The target was a barstar domain-containing protein from Psychrobacter, named for its kinship with the inhibitor of the ribonuclease barnase. The site was an exposed β-strand edge, together with the loops around it and a neighbouring helix.

Target sequence: MSEVLDKATLLTHLAHACDFPSYFSPNWDSAWDCLTDSAVTHLILNLTTVEKINTEDFNVFKSIINDAYREFGKPQLWVIISPTNEA

Starting minibinder, 92 residues: NYPGISILFSDGKDYYMIEYEYDDDEKEYRLRLYKKDGDDWILLEELIAPEDEYSSEEAIKKFLKNVEKKYPHLFKNDPKVTPEYIFQALNS

The binder paired its first strand with the target's Leu77 to Ile81 and brought its second helix alongside. All structures and binding changes described here were computed, not observed in an experiment. Each variant was built on the running best, initially the starting design, and substitutions were carried forward only when they improved on it.

The first variant combined I7P with A89K. Binder Ile7 had rested against target Val79 and Ile81, and the backbone of binder Ala89 had hydrogen-bonded to target Lys62. Predicted binding was far worse than that of the running best, and the binder could not be placed reliably. Proline may have disrupted the pairing strand, or lysine may have brought charge too near a hydrophobic surface.

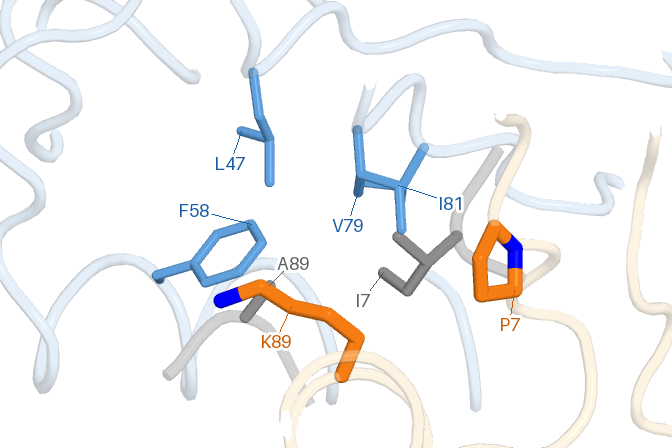
I7P and A89K near target Leu47, Phe58, Val79 and Ile81, with old side chains gray, new ones orange and target residues blue. The close-ups each come from a single predicted structure, whose polar contacts are dashed; the text goes by what most predictions agree on, which may be fewer bonds.

I7F was paired with Y85T. Besides Ile7, this replaced a binder tyrosine that lay against target Ile53 and Ile81 and hydrogen-bonded to the Val50 backbone. The pair was a predicted regression. Phe7 kept the isoleucine's partners, but Thr85 made no lasting contact. Either extra bulk in the strand or lost reach from the helix could have been responsible.

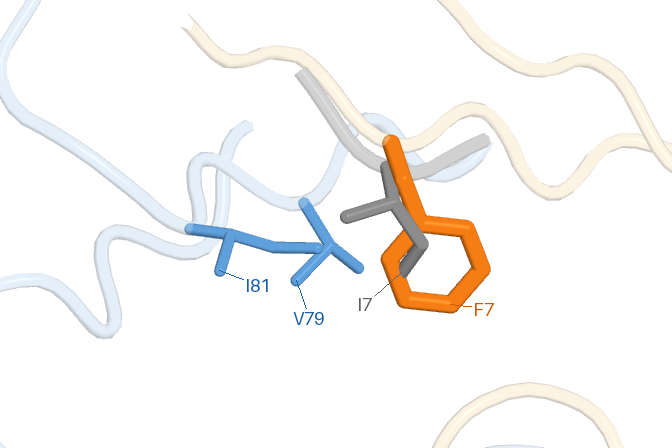
I7F beside target Val79 and Ile81.

S10L replaced a binder serine whose backbone hydrogen-bonded to target Ser82. The mutant was expected to bind less avidly than the running best. Leucine kept that bond and added packing against target Pro83 and Thr84, so the contacts did not explain the decline.

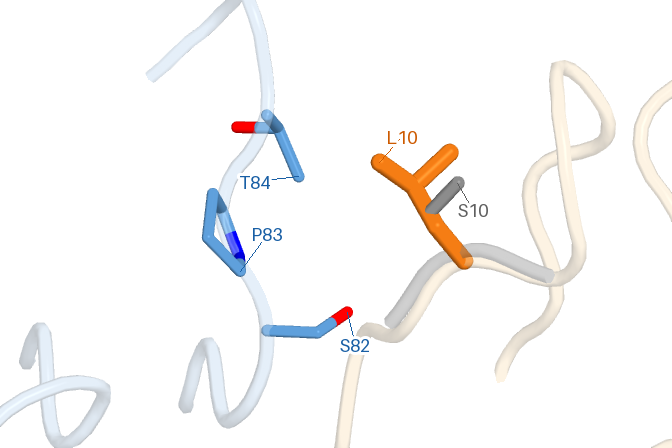
S10L beside target Ser82, Pro83 and Thr84.

S6P and L8I both fell in the pairing strand. Binder Ser6 had made backbone hydrogen bonds with target Leu77 and Val79 and touched Trp78; binder Leu8 had bonded likewise with target Val79 and Ile81 while covering Trp78 and Ile80. Modelled binding was weaker. Ile8 preserved the leucine's contacts, but Pro6 lost the bond to target Leu77. Proline has no amide hydrogen to donate, a plausible cause, although the two substitutions were not separated.

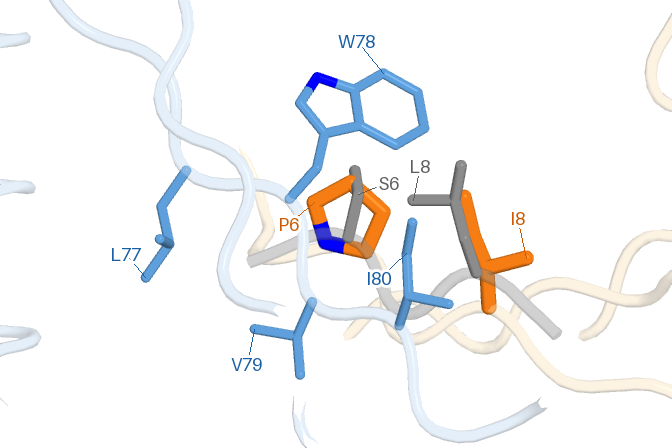
S6P and L8I opposite target Leu77, Trp78, Val79 and Ile80.

Y2G removed a tyrosine in the binder's N-terminal loop that had leaned on target Arg70. Predicted binding moved upward, and this variant became the running best. Gly2 only grazed target Tyr69 and Arg70, but binder Ile5 gained contact with target Lys62, and binder Tyr15 hydrogen-bonded to the backbone of target Asn85. A smaller, more flexible terminus may have let the rest of the interface settle.

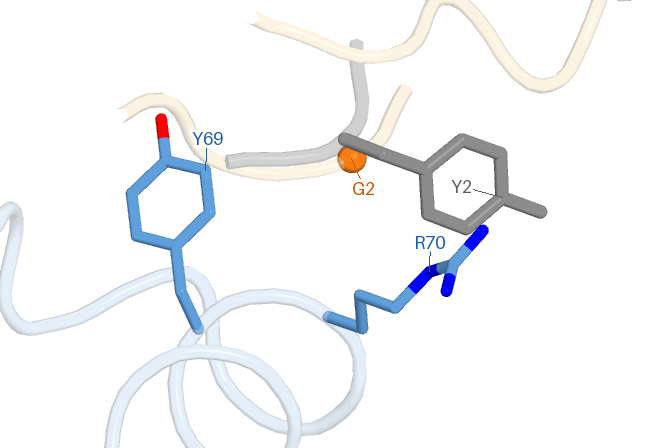
Y2G near target Tyr69 and Arg70.

Y15E and Y85L came next. Binder Tyr15 had touched target Thr84 as well as bonding to Asn85, and binder Tyr85 had lain against target Ile53 and Ile81. The computed affinity exceeded that of the running best, so both joined Y2G. Glu15 kept the tyrosine's contacts and added a hydrogen bond to target Asn85, while Leu85 still met target Ile81. The glutamate sat near the like charge of target Glu86, but a new salt bridge from binder Lys36 to that residue may have compensated. Neither substitution could be credited alone.

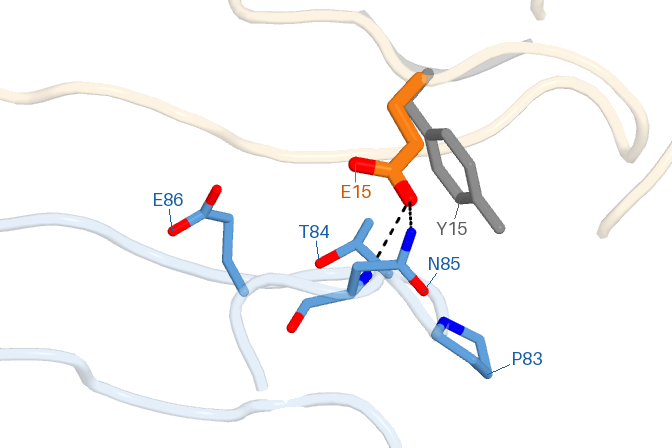
Y15E beside target Pro83, Thr84, Asn85 and Glu86.

F9I and V81F changed two binder residues that both touched target Ile81. Binding was predicted to be far worse than that of the running best. The binder adopted a different pose, with Ile9 on target Trp78 and Phe81 against target His42, Ile44 and Trp78. The original packing probably could not accommodate this redistribution of bulk.

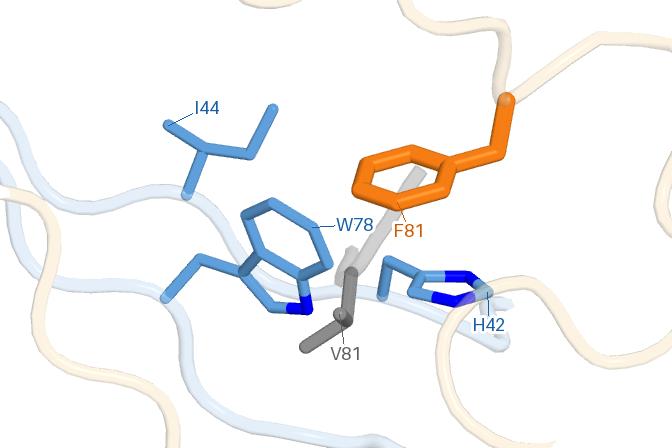
V81F with target His42, Ile44 and Trp78, the old binder superimposed on the new pose.

F9I was also combined with I86A, which shortened another binder side chain resting on target Ile81. In the predictions, this was a step back. Ile9 still reached that residue, but Ala86 scarcely did, and binder Ile7 lost its hold on target Val79 and Ile81. Shrinking two side chains at once likely loosened the hydrophobic cluster.

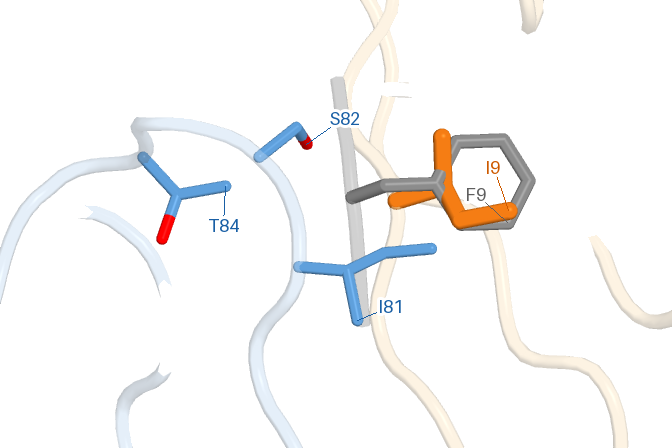
F9I near target Ile81, Ser82 and Thr84.

I5R and F9M replaced binder Ile5, which lay against target Lys62 and Leu77, and binder Phe9, on target Ile81. This mutant was expected to bind far less avidly. The pose changed, leaving Met9 on target Trp78 and Arg5 just brushing target Thr48, Ile80, Ile81 and Pro83. A long, positive side chain may have been unwelcome between a lysine and a leucine, though it was not tested alone.

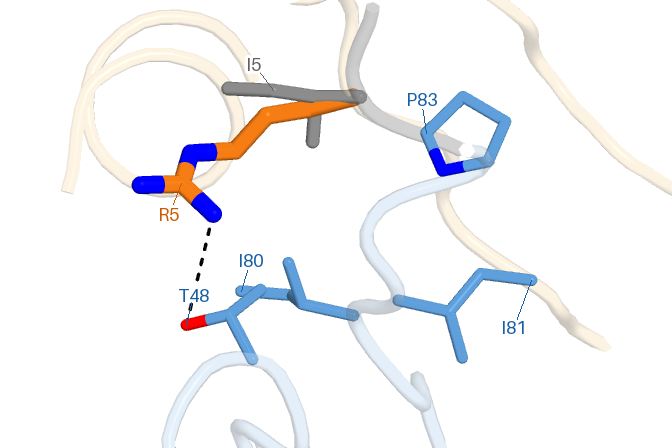
I5R with target Thr48, Ile80, Ile81 and Pro83, the old binder superimposed on the new pose.

I7F was then made by itself, at the binder position facing target Val79 and Ile81. Predicted binding was much weaker. The ring touched both residues, but binder Gln88 lost hydrogen bonds to target Thr55 and Lys62, and binder Asn91 lost its bond to the same lysine. The larger side chain may have wedged the end of the binder's helix away from the target.

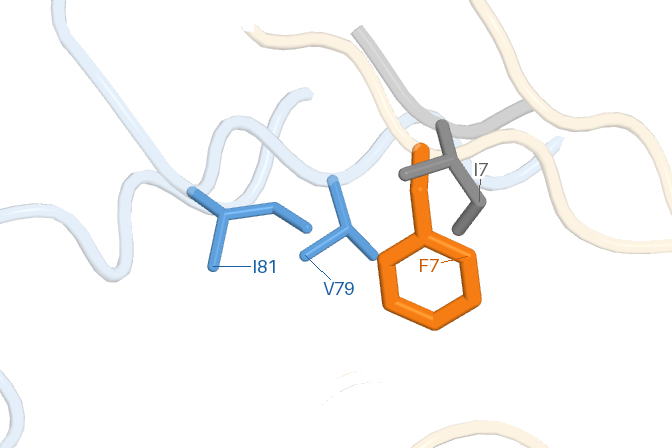
I7F against target Val79 and Ile81.

L8I and V81I followed. Binder Leu8 had by now been touching target Glu86 as well as Trp78 and Ile80, and binder Val81 sat on target Ile81. The predicted direction was downward. Ile8 kept the strand pairing but no longer reached target Glu86, while the binder's new Ile81 added contact with target Ser82. Next door, binder Lys80 traded hydrogen bonds to the target backbone at Leu47 and Val50 for bonding at Thr48. Altered branching in the strand or a nudge to this loop might have accounted for the loss.

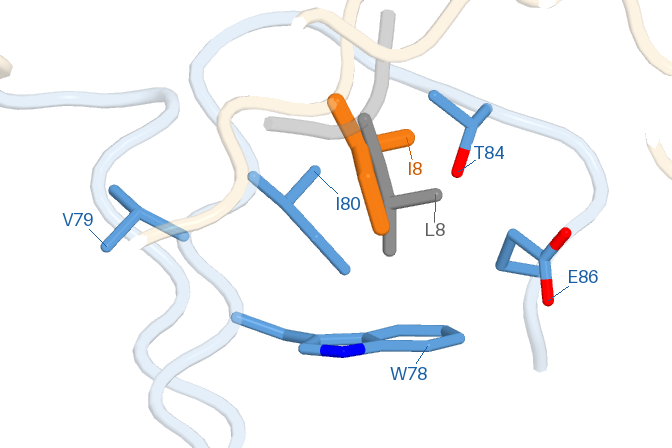
L8I among target Trp78, Val79, Ile80, Thr84 and Glu86.

I7L and F9D altered two binder strand residues that shared target Ile81, with Ile7 also covering target Val79. The computed affinity trailed that of the running best by a wide margin, and no dependable arrangement of the complex emerged. Burying an aspartate among hydrophobic groups is usually costly, though leucine's different shape could also have contributed.

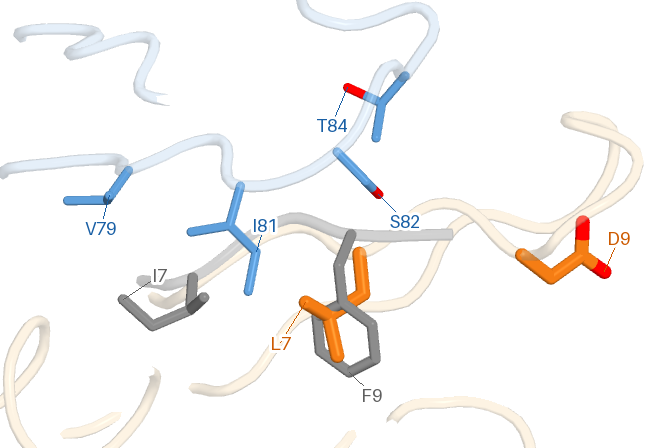
I7L and F9D overlaid on the earlier design's pose, with target Val79, Ile81, Ser82 and Thr84.

F9M and V81N again replaced two binder partners of target Ile81. Predicted binding was on par with that of the running best, which stayed unchanged. Met9 maintained the packing, and binder Asn81 hydrogen-bonded to target Ser82 instead. Flexible, nonpolar methionine apparently could stand in for the ring here, and the new bond may have offset the lost valine contact.

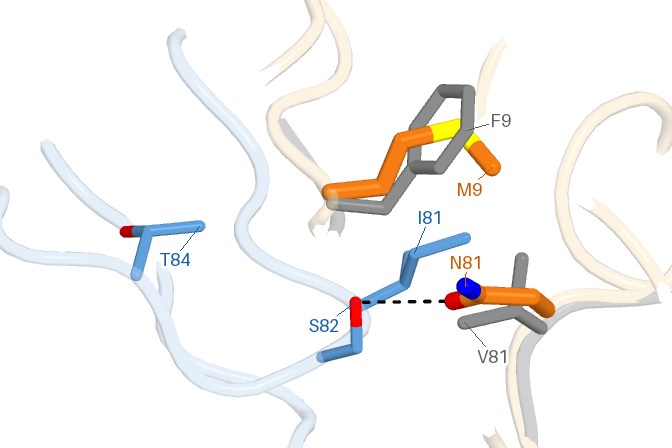
F9M and V81N near target Ile81, Ser82 and Thr84.

L90D changed a leucine in the binder's second helix that only brushed target Lys62. It was a large predicted regression, and the binder's placement became uncertain. So slight a contact could hardly explain this. The leucine may have supported the binder's own fold, or the aspartate may have been repelled by target Glu56.

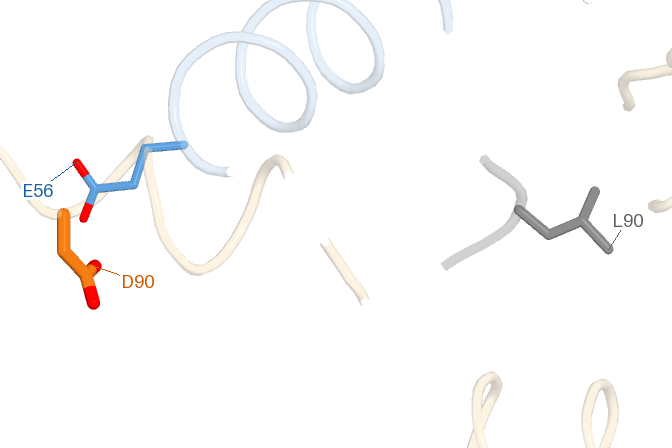
L90D overlaid on the earlier design's pose, with target Glu56.

I7E and L8Y replaced adjacent binder residues, the first facing target Val79 and Ile81, the second target Trp78, Ile80 and Glu86. The mutant was expected to bind much less avidly. Tyr8 retained the backbone pairing and most of the packing, but Glu7 hardly reached target Val79, and binder Ile5 slipped off target Leu77. This was consistent with a penalty for charge in the hydrophobic cluster, without excluding a cost from the tyrosine.

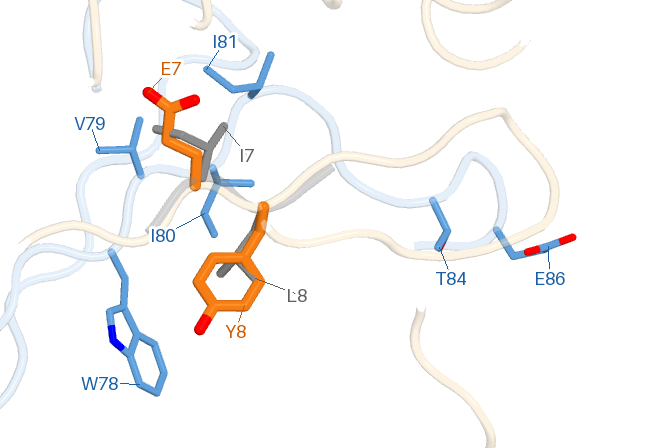
I7E and L8Y along target Trp78 to Ile81, with Thr84 and Glu86.

I5F put a ring where binder Ile5 had met target Lys62 and Leu77. Modelled binding was far weaker. Phe5 kept both partners, yet binder Pro3 left target Arg70, and binder Glu15 lost its bond to the backbone of target Asn85. The local contacts gave no explanation, but changes at both ends of the site suggested that the bulk had shifted the binder.

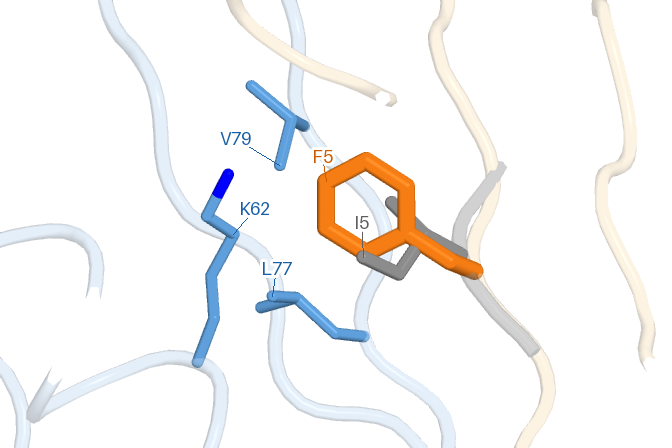
I5F beside target Lys62, Leu77 and Val79.

A89L and L90V lay at the end of the binder's second helix, where the Ala89 backbone bonded to target Lys62 and Leu90 grazed that lysine. The predicted affinity exceeded that of the running best, and both substitutions were kept. Leu89 retained the bond and reached target Phe58, while the Val90 backbone also bonded to target Lys62. Binder Ile5 now touched that phenylalanine too, and binder Asp24 formed a salt bridge with target Arg70. The pair plausibly extended the hydrophobic packing onto the target's helix, though their separate shares were unknown.

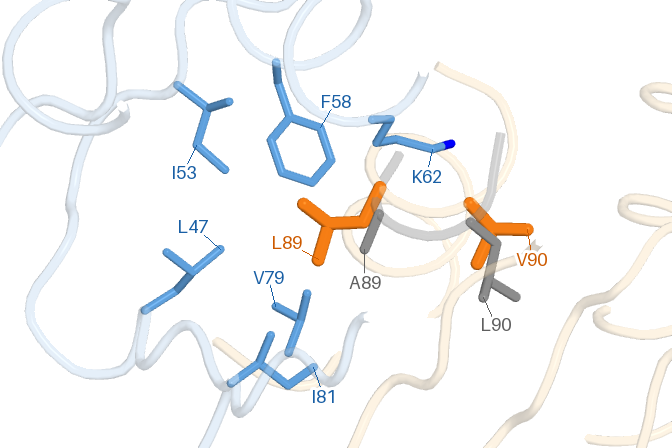
A89L and L90V with target Leu47, Ile53, Phe58, Lys62, Val79 and Ile81.

That variant was the best overall. It carried Y2G, Y15E, Y85L, A89L and L90V, had a confidently modelled interface, and was predicted to bind far better than the start.

Final sequence: NGPGISILFSDGKDEYMIEYEYDDDEKEYRLRLYKKDGDDWILLEELIAPEDEYSSEEAIKKFLKNVEKKYPHLFKNDPKVTPELIFQLVNS

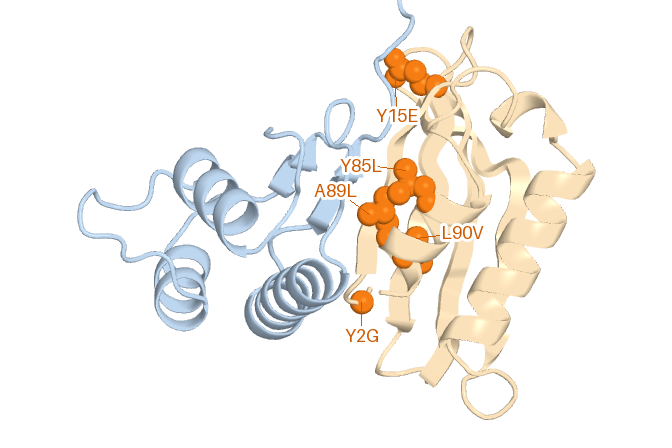
The whole final complex, with the target pale blue, the binder pale orange and side chains that differ from the start as orange spheres.

Taken together, the predictions favored a binder that extended the target's sheet, using the backbone at positions 6 and 8 to pair with target Leu77, Val79 and Ile81. On one face of that strand, binder Leu8 covered target Trp78 and Ile80. On the other, the preference was for isoleucine at binder positions 5 and 7 and phenylalanine at 9, where methionine was tolerated alongside V81N. Binder Val81, Leu85 and Ile86 completed the cluster around target Ile81, and Leu89, accompanied by Val90, carried it to target Phe58. At the binder's margins, small or polar residues did well: Gly2, Ser10 and, together with Leu85, Glu15. The predictions argued against aromatic rings at binder positions 5 and 7 and aspartate at 90. Less directly, from paired substitutions, they also disfavored proline in the pairing strand, charge at 5, 7 or 9, and thinning the packing around target Ile81.